# Side-chain recognition between a minibinder and a DUF4139 protein

The target was a DUF4139 domain-containing protein from an unclassified Halothiobacillus.

Target sequence: MSLGFGADRRIQVTVDQKPDQREENGVIGKSTQMVRRTLVEVQSQHKEPVAVTVIMNLPIAEDSEISVESLADTTPPTTKQFDGIDGVWAWSNQIKPGQKITLNFGFRLRWPSDKTLSGL

Starting binder: VPDDEPPKSLTRLRWSESGEELPPAQYPFVVIVYPDGRPEVIEIPLLFTPRPPPRSFRRRVRRWVRRQAQ

Predicted structure:
Amino acid sequence: MSLGFGADRRIQVTVDQKPDQREENGVIGKSTQMVRRTLVEVQSQHKEPVAVTVIMNLPIAEDSEISVESLADTTPPTTKQFDGIDGVWAWSNQIKPGQKITLNFGFRLRWPSDKTLSGL
Amino acid sequence: VPDDEPPKSLTRLRWSESGEELPPAQYPFVVIVYPDGRPEVIEIPLLFTPRPPPRSFRRRVRRWVRRQAQ
Repeated sequence: MSLGFGADRRIQVTVDQKPDQREENGVIGKSTQMVRRTLVEVQSQHKEPVAVTVIMNLPIAEDSEISVESLADTTPPTTKQFDGIDGVWAWSNQIKPGQKITLNFGFRLRWPSDKTLSGL
Repeated sequence: VPDDEPPKSLTRLRWSESGEELPPAQYPFVVIVYPDGRPEVIEIPLLFTPRPPPRSFRRRVRRWVRRQAQ
């Protein structure tokens, strides 16, 4: 889905939230794994280079049996602690005229299959 | 007003006490800060009922933008 969101008509943003990929692993003491990926594309029609910042968040586990790991193909962020908030990632880019950038944000969750996760 | 406290994180994972499985939550939005400094929340309509970021977080983003634009 394509679209000029919001406040700047010369910036086009596309967000593609991939379907969650979930599986169970192991024979004894099975664990559940879930992978989530978000693809963000930003394109500029400005006549000069302009700055755009994209902010997304990584969930933080409150229990040592819950594992959160960013995926290797995640685009390296400018910061993993936007405004001092742990797990809030930001990508600050200068985008040249006509340039399109693509940001990959992916993470993997793992937890024991006999327990159920809750998000806040 | 009490929205000045920085949260530890926007999404926290813990065990469900009700037994209800909630998706492991990426907070289901993307925030874009445009060249003029205006932030916009992009809600992701396909996966969850979106939970918008706290109002204080949007204010923090706007304040951050002003510091960068000096």

All structures and binding outcomes here were computed, and none was tested by experiment.

## The first strand and its flanking loops

Step 1 introduced W15K and I44T into the binder and left predicted binding unchanged. At the end of the first strand, W15 had hydrogen-bonded to target D63 and lain against a patch including I66, W111 and L117. Lysine gave up W111 and L117 but formed salt bridges with target D63 and E65, which may have compensated. In a binder loop, T44 lost isoleucine's contacts with target V15 and Q17.

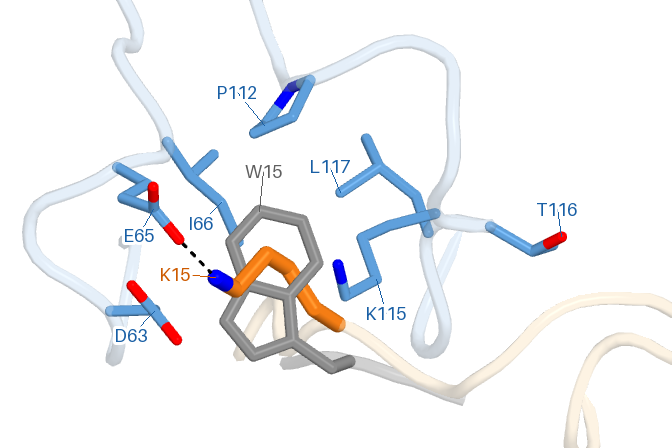
W15K, with the old side chain gray, the new one orange, and target residues including D63, E65 and I66 blue. In every panel, a dashed line is a polar contact in that particular model; some don't hold up in repeat predictions, and the text doesn't count them.

Step 2, again made on the starting design, combined K8A, L13M and L22F and was predicted to be harmless. Loop positions 8 and 22 kept their backbone hydrogen bonds to target D86 and L117, which need no particular side chain. M13 additionally reached target L117 and G119, and F22 met M34 and L117, without evident benefit.

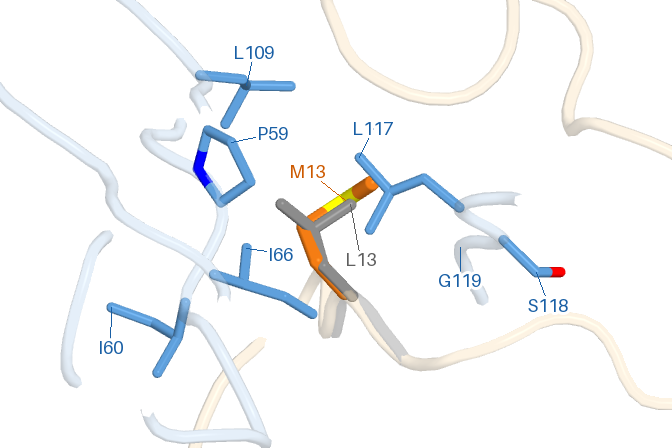
L13M beside target P59, I66, L109 and L117.

In step 3, R14Q, I42R and I44T made no appreciable difference to predicted binding. Q14 lost the salt bridge to target E62 but kept the backbone bond to S118, suggesting that the charge was dispensable. On the third strand, R42 still lay against target V13 and V15 and added a hydrogen bond to the V13 backbone.

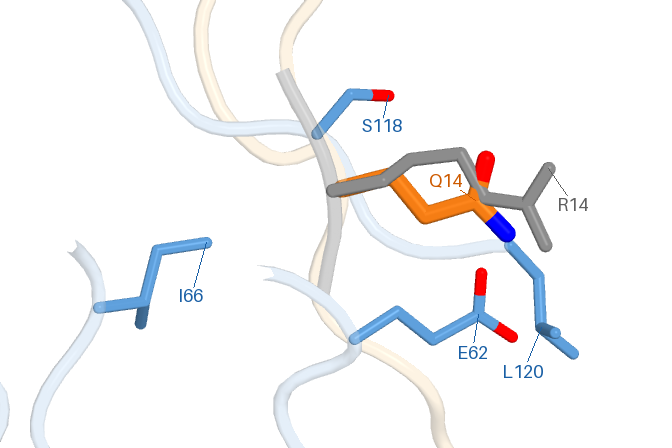
R14Q near target E62, S118 and L120.

The substitutions of step 4, S9D and Q26A, were predicted to be harmless. These loop positions lost their respective contacts with target I60 and F107, while the first strand exchanged some of its own. Neither loop contact appeared essential.

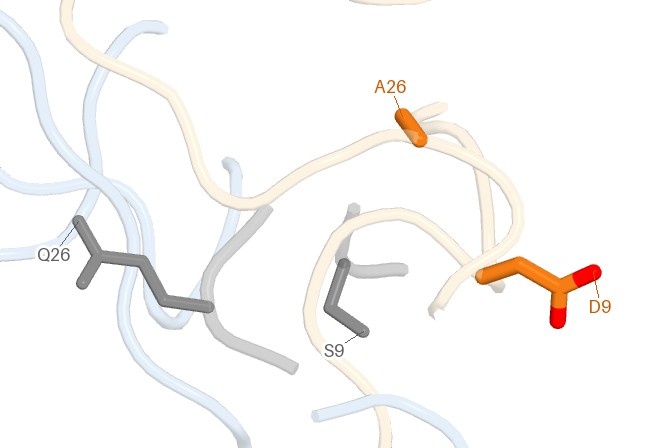
Q26A and S9D, with the old binder laid onto the new pose and no target residue close enough to draw.

Step 5 brought W15L, Q26L and F48Y, and predicted binding was unchanged. L15 preserved most of tryptophan's packing without the hydrogen bond to target D63, so a smaller hydrophobic residue seemed adequate. L26 traded target F107 for L109 and a backbone bond to R36, while loop residue Y48 only grazed target D20.

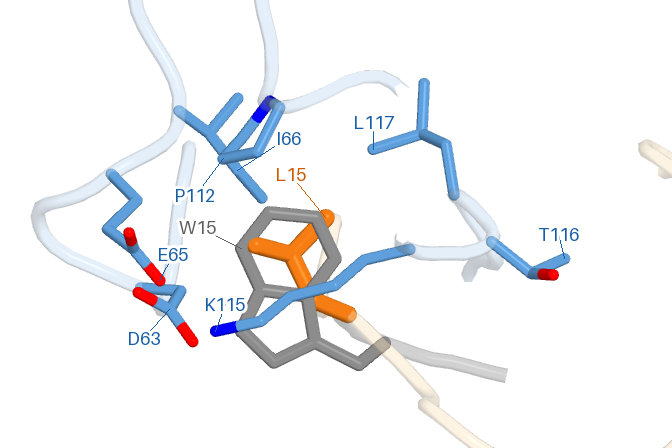
W15L among target D63, I66, P112 and L117.

With K8Y, L13W and V31M in step 6, predicted binding stayed level. The bulky W13 spread onto target M34 and L117 through L120 while keeping its backbone bonds, but Y8 lost the bond to target D86. Gain and loss may have cancelled. On the second strand, M31 paired with target I55 just as valine had.

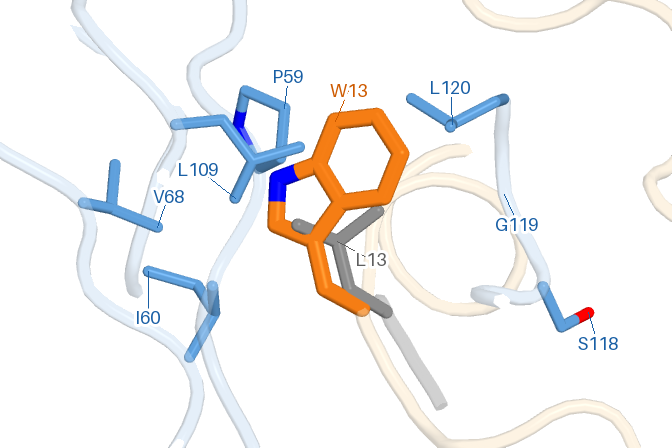
L13W with target P59, L109, G119 and L120.

## The second and third strands and the helix

Step 7 paired G19D with I42L and was predicted to be harmless. Loop position 19 scarcely reached target T116 in either form. L42 covered target V13 and V15 as isoleucine had, as might be expected of a similar aliphatic side chain.

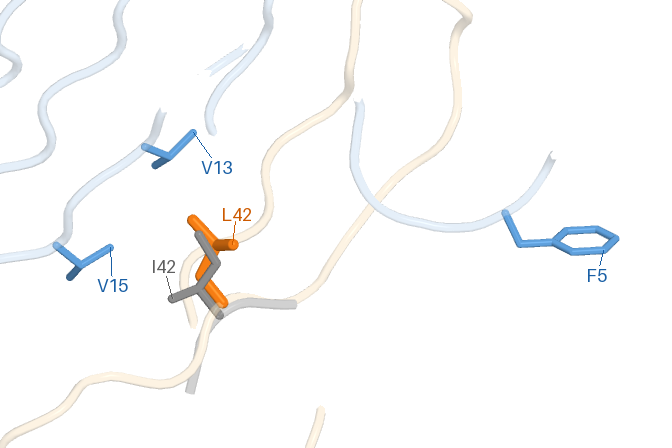
I42L beside target F5, V13 and V15.

In step 8, P35Y and F57Y reduced predicted binding. P35, just beyond the second strand, had nestled against target I11, V50 and V52, and F57 in the helix against target I55, F82, I85 and V88. Neither tyrosine made more than glancing contact. Extra bulk at 35 or a hydroxyl facing the nonpolar patch at 57 could have been responsible, but the two were not separated.

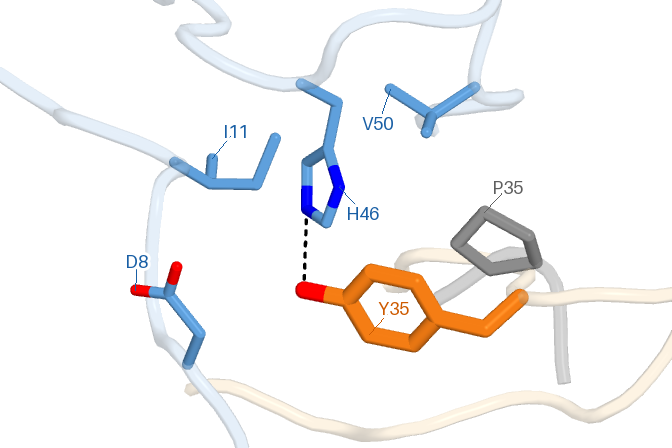
P35Y near target I11, H46 and V50, with the old binder laid onto the new pose.

Step 9, R14E with V30M, left predicted binding unchanged. Reversing the charge at 14 removed the salt bridge to target E62, yet the backbone bond to S118 survived. On the second strand, M30 picked up target V54 as binder I32 lost it. The starting sequence remained the best design so far.

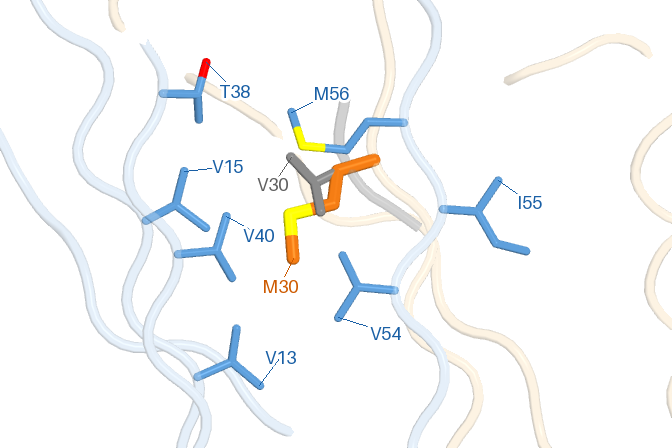
V30M among target V15, V40, V54 and M56.

Step 10 combined P7L, V31P and F48Y, and predicted binding was greatly improved. V31 had paired its backbone with target I55, whereas P31 paired with T53 and touched both residues. Proline has no amide hydrogen to donate, so it may have disfavored the old pairing and encouraged this two-residue slide along the target strand.

Y48 now lay against target Q17 and hydrogen-bonded to it, while loop residue L7 kept the contact with target I85. F48Y had brought no gain alongside different substitutions in step 5, but none of the three could be credited alone. All were carried forward into the best design so far.

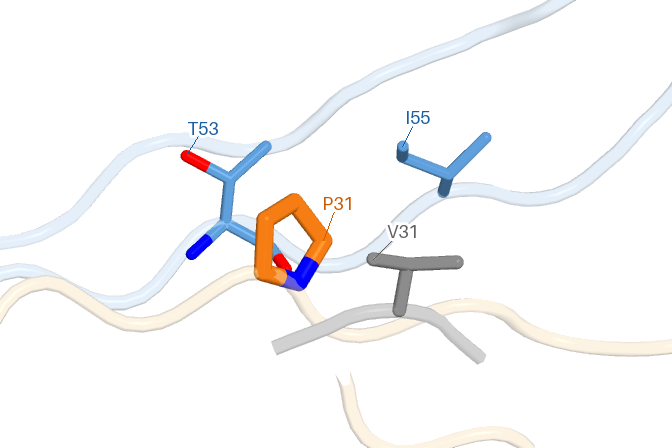
V31P with target T53 and I55, the old binder laid onto the new pose.

## Strand edges and connecting loops

In step 11, S9Y, R14Y and L46Y were predicted to be very harmful. S9 had touched target I60, R14 had met E62 and S118, and loop residue L46 had covered target V15 and Q17. The variant could not be placed reliably on the target, so no new contacts were available to explain the loss.

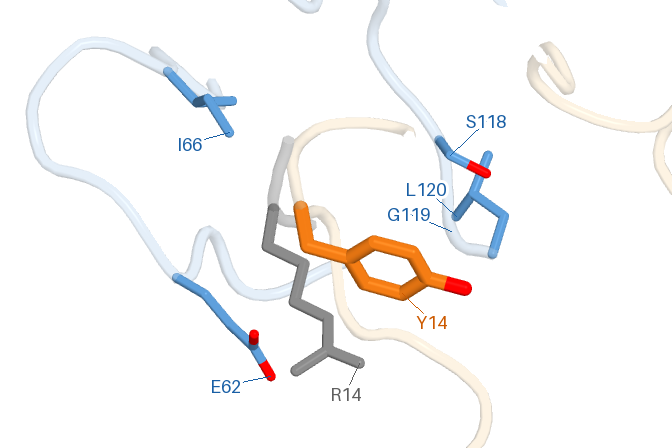
R14Y with target E62, S118 and L120.

Step 12 tried R14F and P31N, which left predicted binding unchanged and were not kept. F14 retained the backbone bond to target S118 and leaned on L120, making an aromatic ring at 14 an unlikely sole cause of the previous loss. N31 stayed paired with target T53 and added a side-chain hydrogen bond to its backbone. The shifted pairing therefore did not require proline.

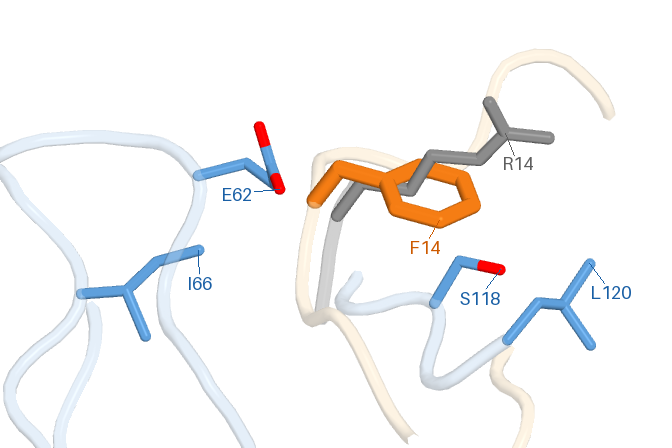
R14F beside target E62, S118 and L120.

Step 13 introduced V30A, P35A and R51F, and predicted binding fell sharply. In the best design so far, V30 rested on target V13 and V54, P35 on E48 and V50, and loop residue R51 on target L120. The alanines may have removed support from the second strand, but no dependable bound arrangement emerged to show this, and R51F could also have contributed.

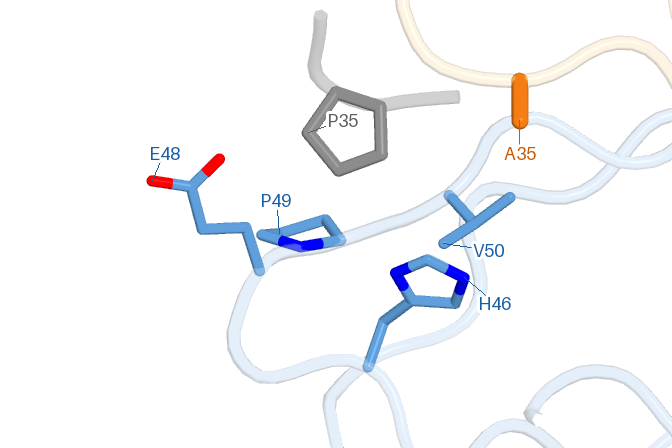
P35A near target H46, E48 and V50, with the variant laid onto the earlier design's pose.

In step 14, W15F, S16P and L22E greatly reduced predicted binding. F15 kept tryptophan's packing and lost the hydrogen bond to target D63, a loss tolerated in step 5. In the following loop, P16 lost serine's backbone bond to target T116 and touched S118 instead. E22, like the leucine before it, only brushed the target's C-terminal stretch. The broken backbone bond was a plausible cause, though the new charge could not be excluded.

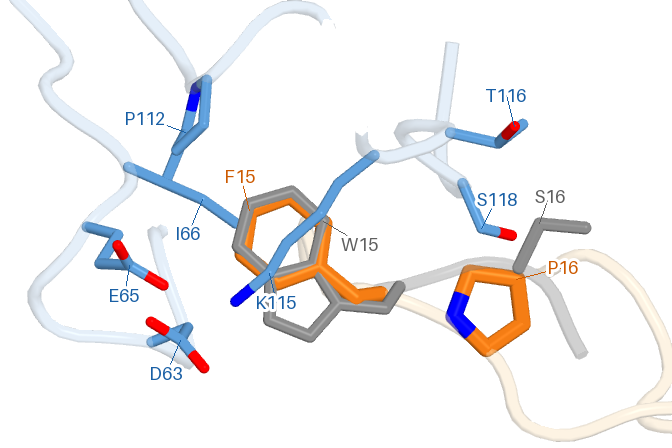
W15F and S16P with target D63, I66, T116 and S118.

Step 15, L10Q with P35I, was predicted to be strongly harmful. First-strand L10 had sat against target N57 and V88, and P35 against E48 and V50. Glutamine may have suited the nonpolar V88 poorly, and isoleucine lacked proline's backbone constraint. Both explanations remained tentative because the variant's position on the target was uncertain.

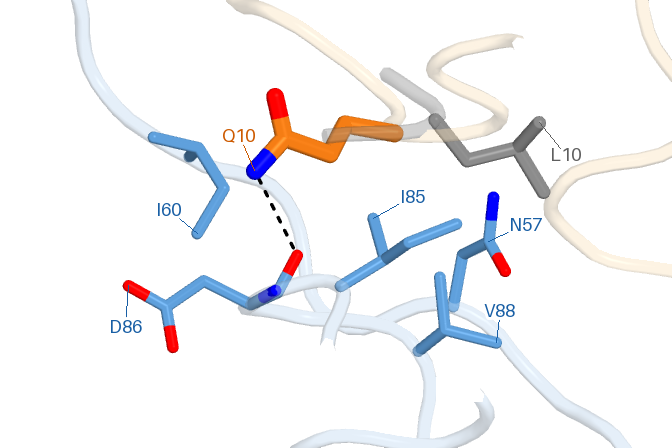
L10Q near target N57, I85 and V88.

Step 16 made the loop substitutions L47A and Y48H, which together were predicted to be helpful. L47 had touched target M1, whereas A47 bonded through its backbone to target Q17. Position 48 left Q17, and the histidine hydrogen-bonded to target D20 and R36 while resting against R36. Histidine can both donate and accept hydrogen bonds, which may suit this acidic and basic pair. Both substitutions were kept.

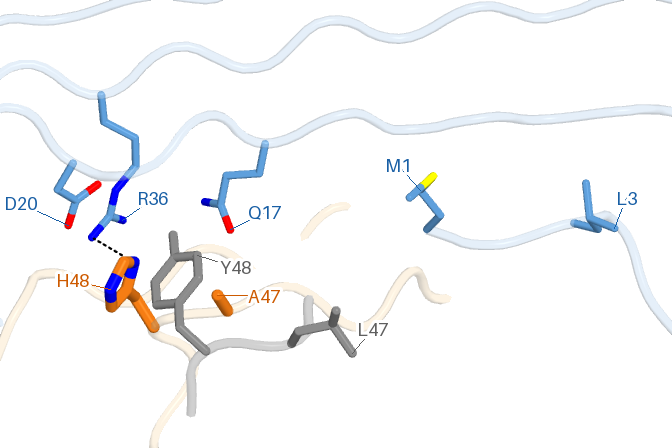
L47A and Y48H with target M1, Q17, D20 and R36.

## The assembled interface

The best design overall carried P7L, V31P, L47A and F48H relative to the start. Its predicted binding was greatly improved, and its interface was modelled with confidence.

Final binder: VPDDEPLKSLTRLRWSESGEELPPAQYPFVPIVYPDGRPEVIEIPLAHTPRPPPRSFRRRVRRWVRRQAQ

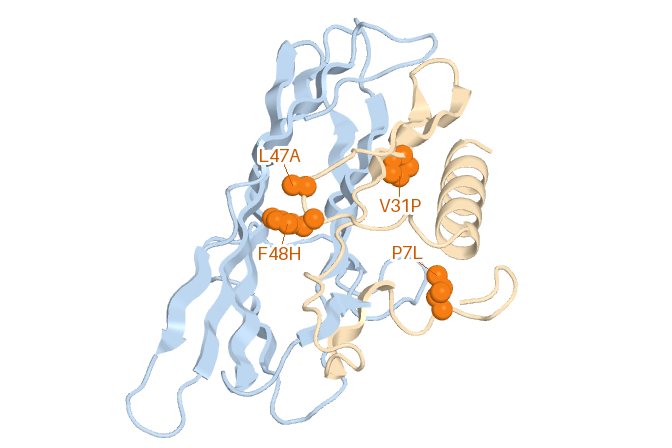
The final complex, with the target pale blue, the binder pale orange and the side chains that differ from the start as orange spheres.

The predictions favored a binder that paired its backbone with the target in two places. The first strand and following loop bonded to target I60, E62, T116 and S118, with hydrophobic L10 and L13 alongside. Larger nonpolar residues were tolerated at 13, varied side chains at 14, and leucine or lysine in place of W15. The second strand was favored with position 31, as proline or asparagine, paired to target T53, and with P35 against target V50.

Around these strands, the predictions favored a small residue at 47 together with a histidine at 48 that could bond to target D20 and R36. The helix retained nonpolar F57, V61 and W64 around target F82, and R60 and R67 against target D83, although only position 57 was varied.

The choices to avoid, each seen only in combination, were replacing P35, placing proline at 16, adding polarity at 10 or 57, and introducing tyrosines at 9 and 46. V30A, R51F and L22E fell under the same suspicion. Extra side-chain contact alone seldom improved predicted binding.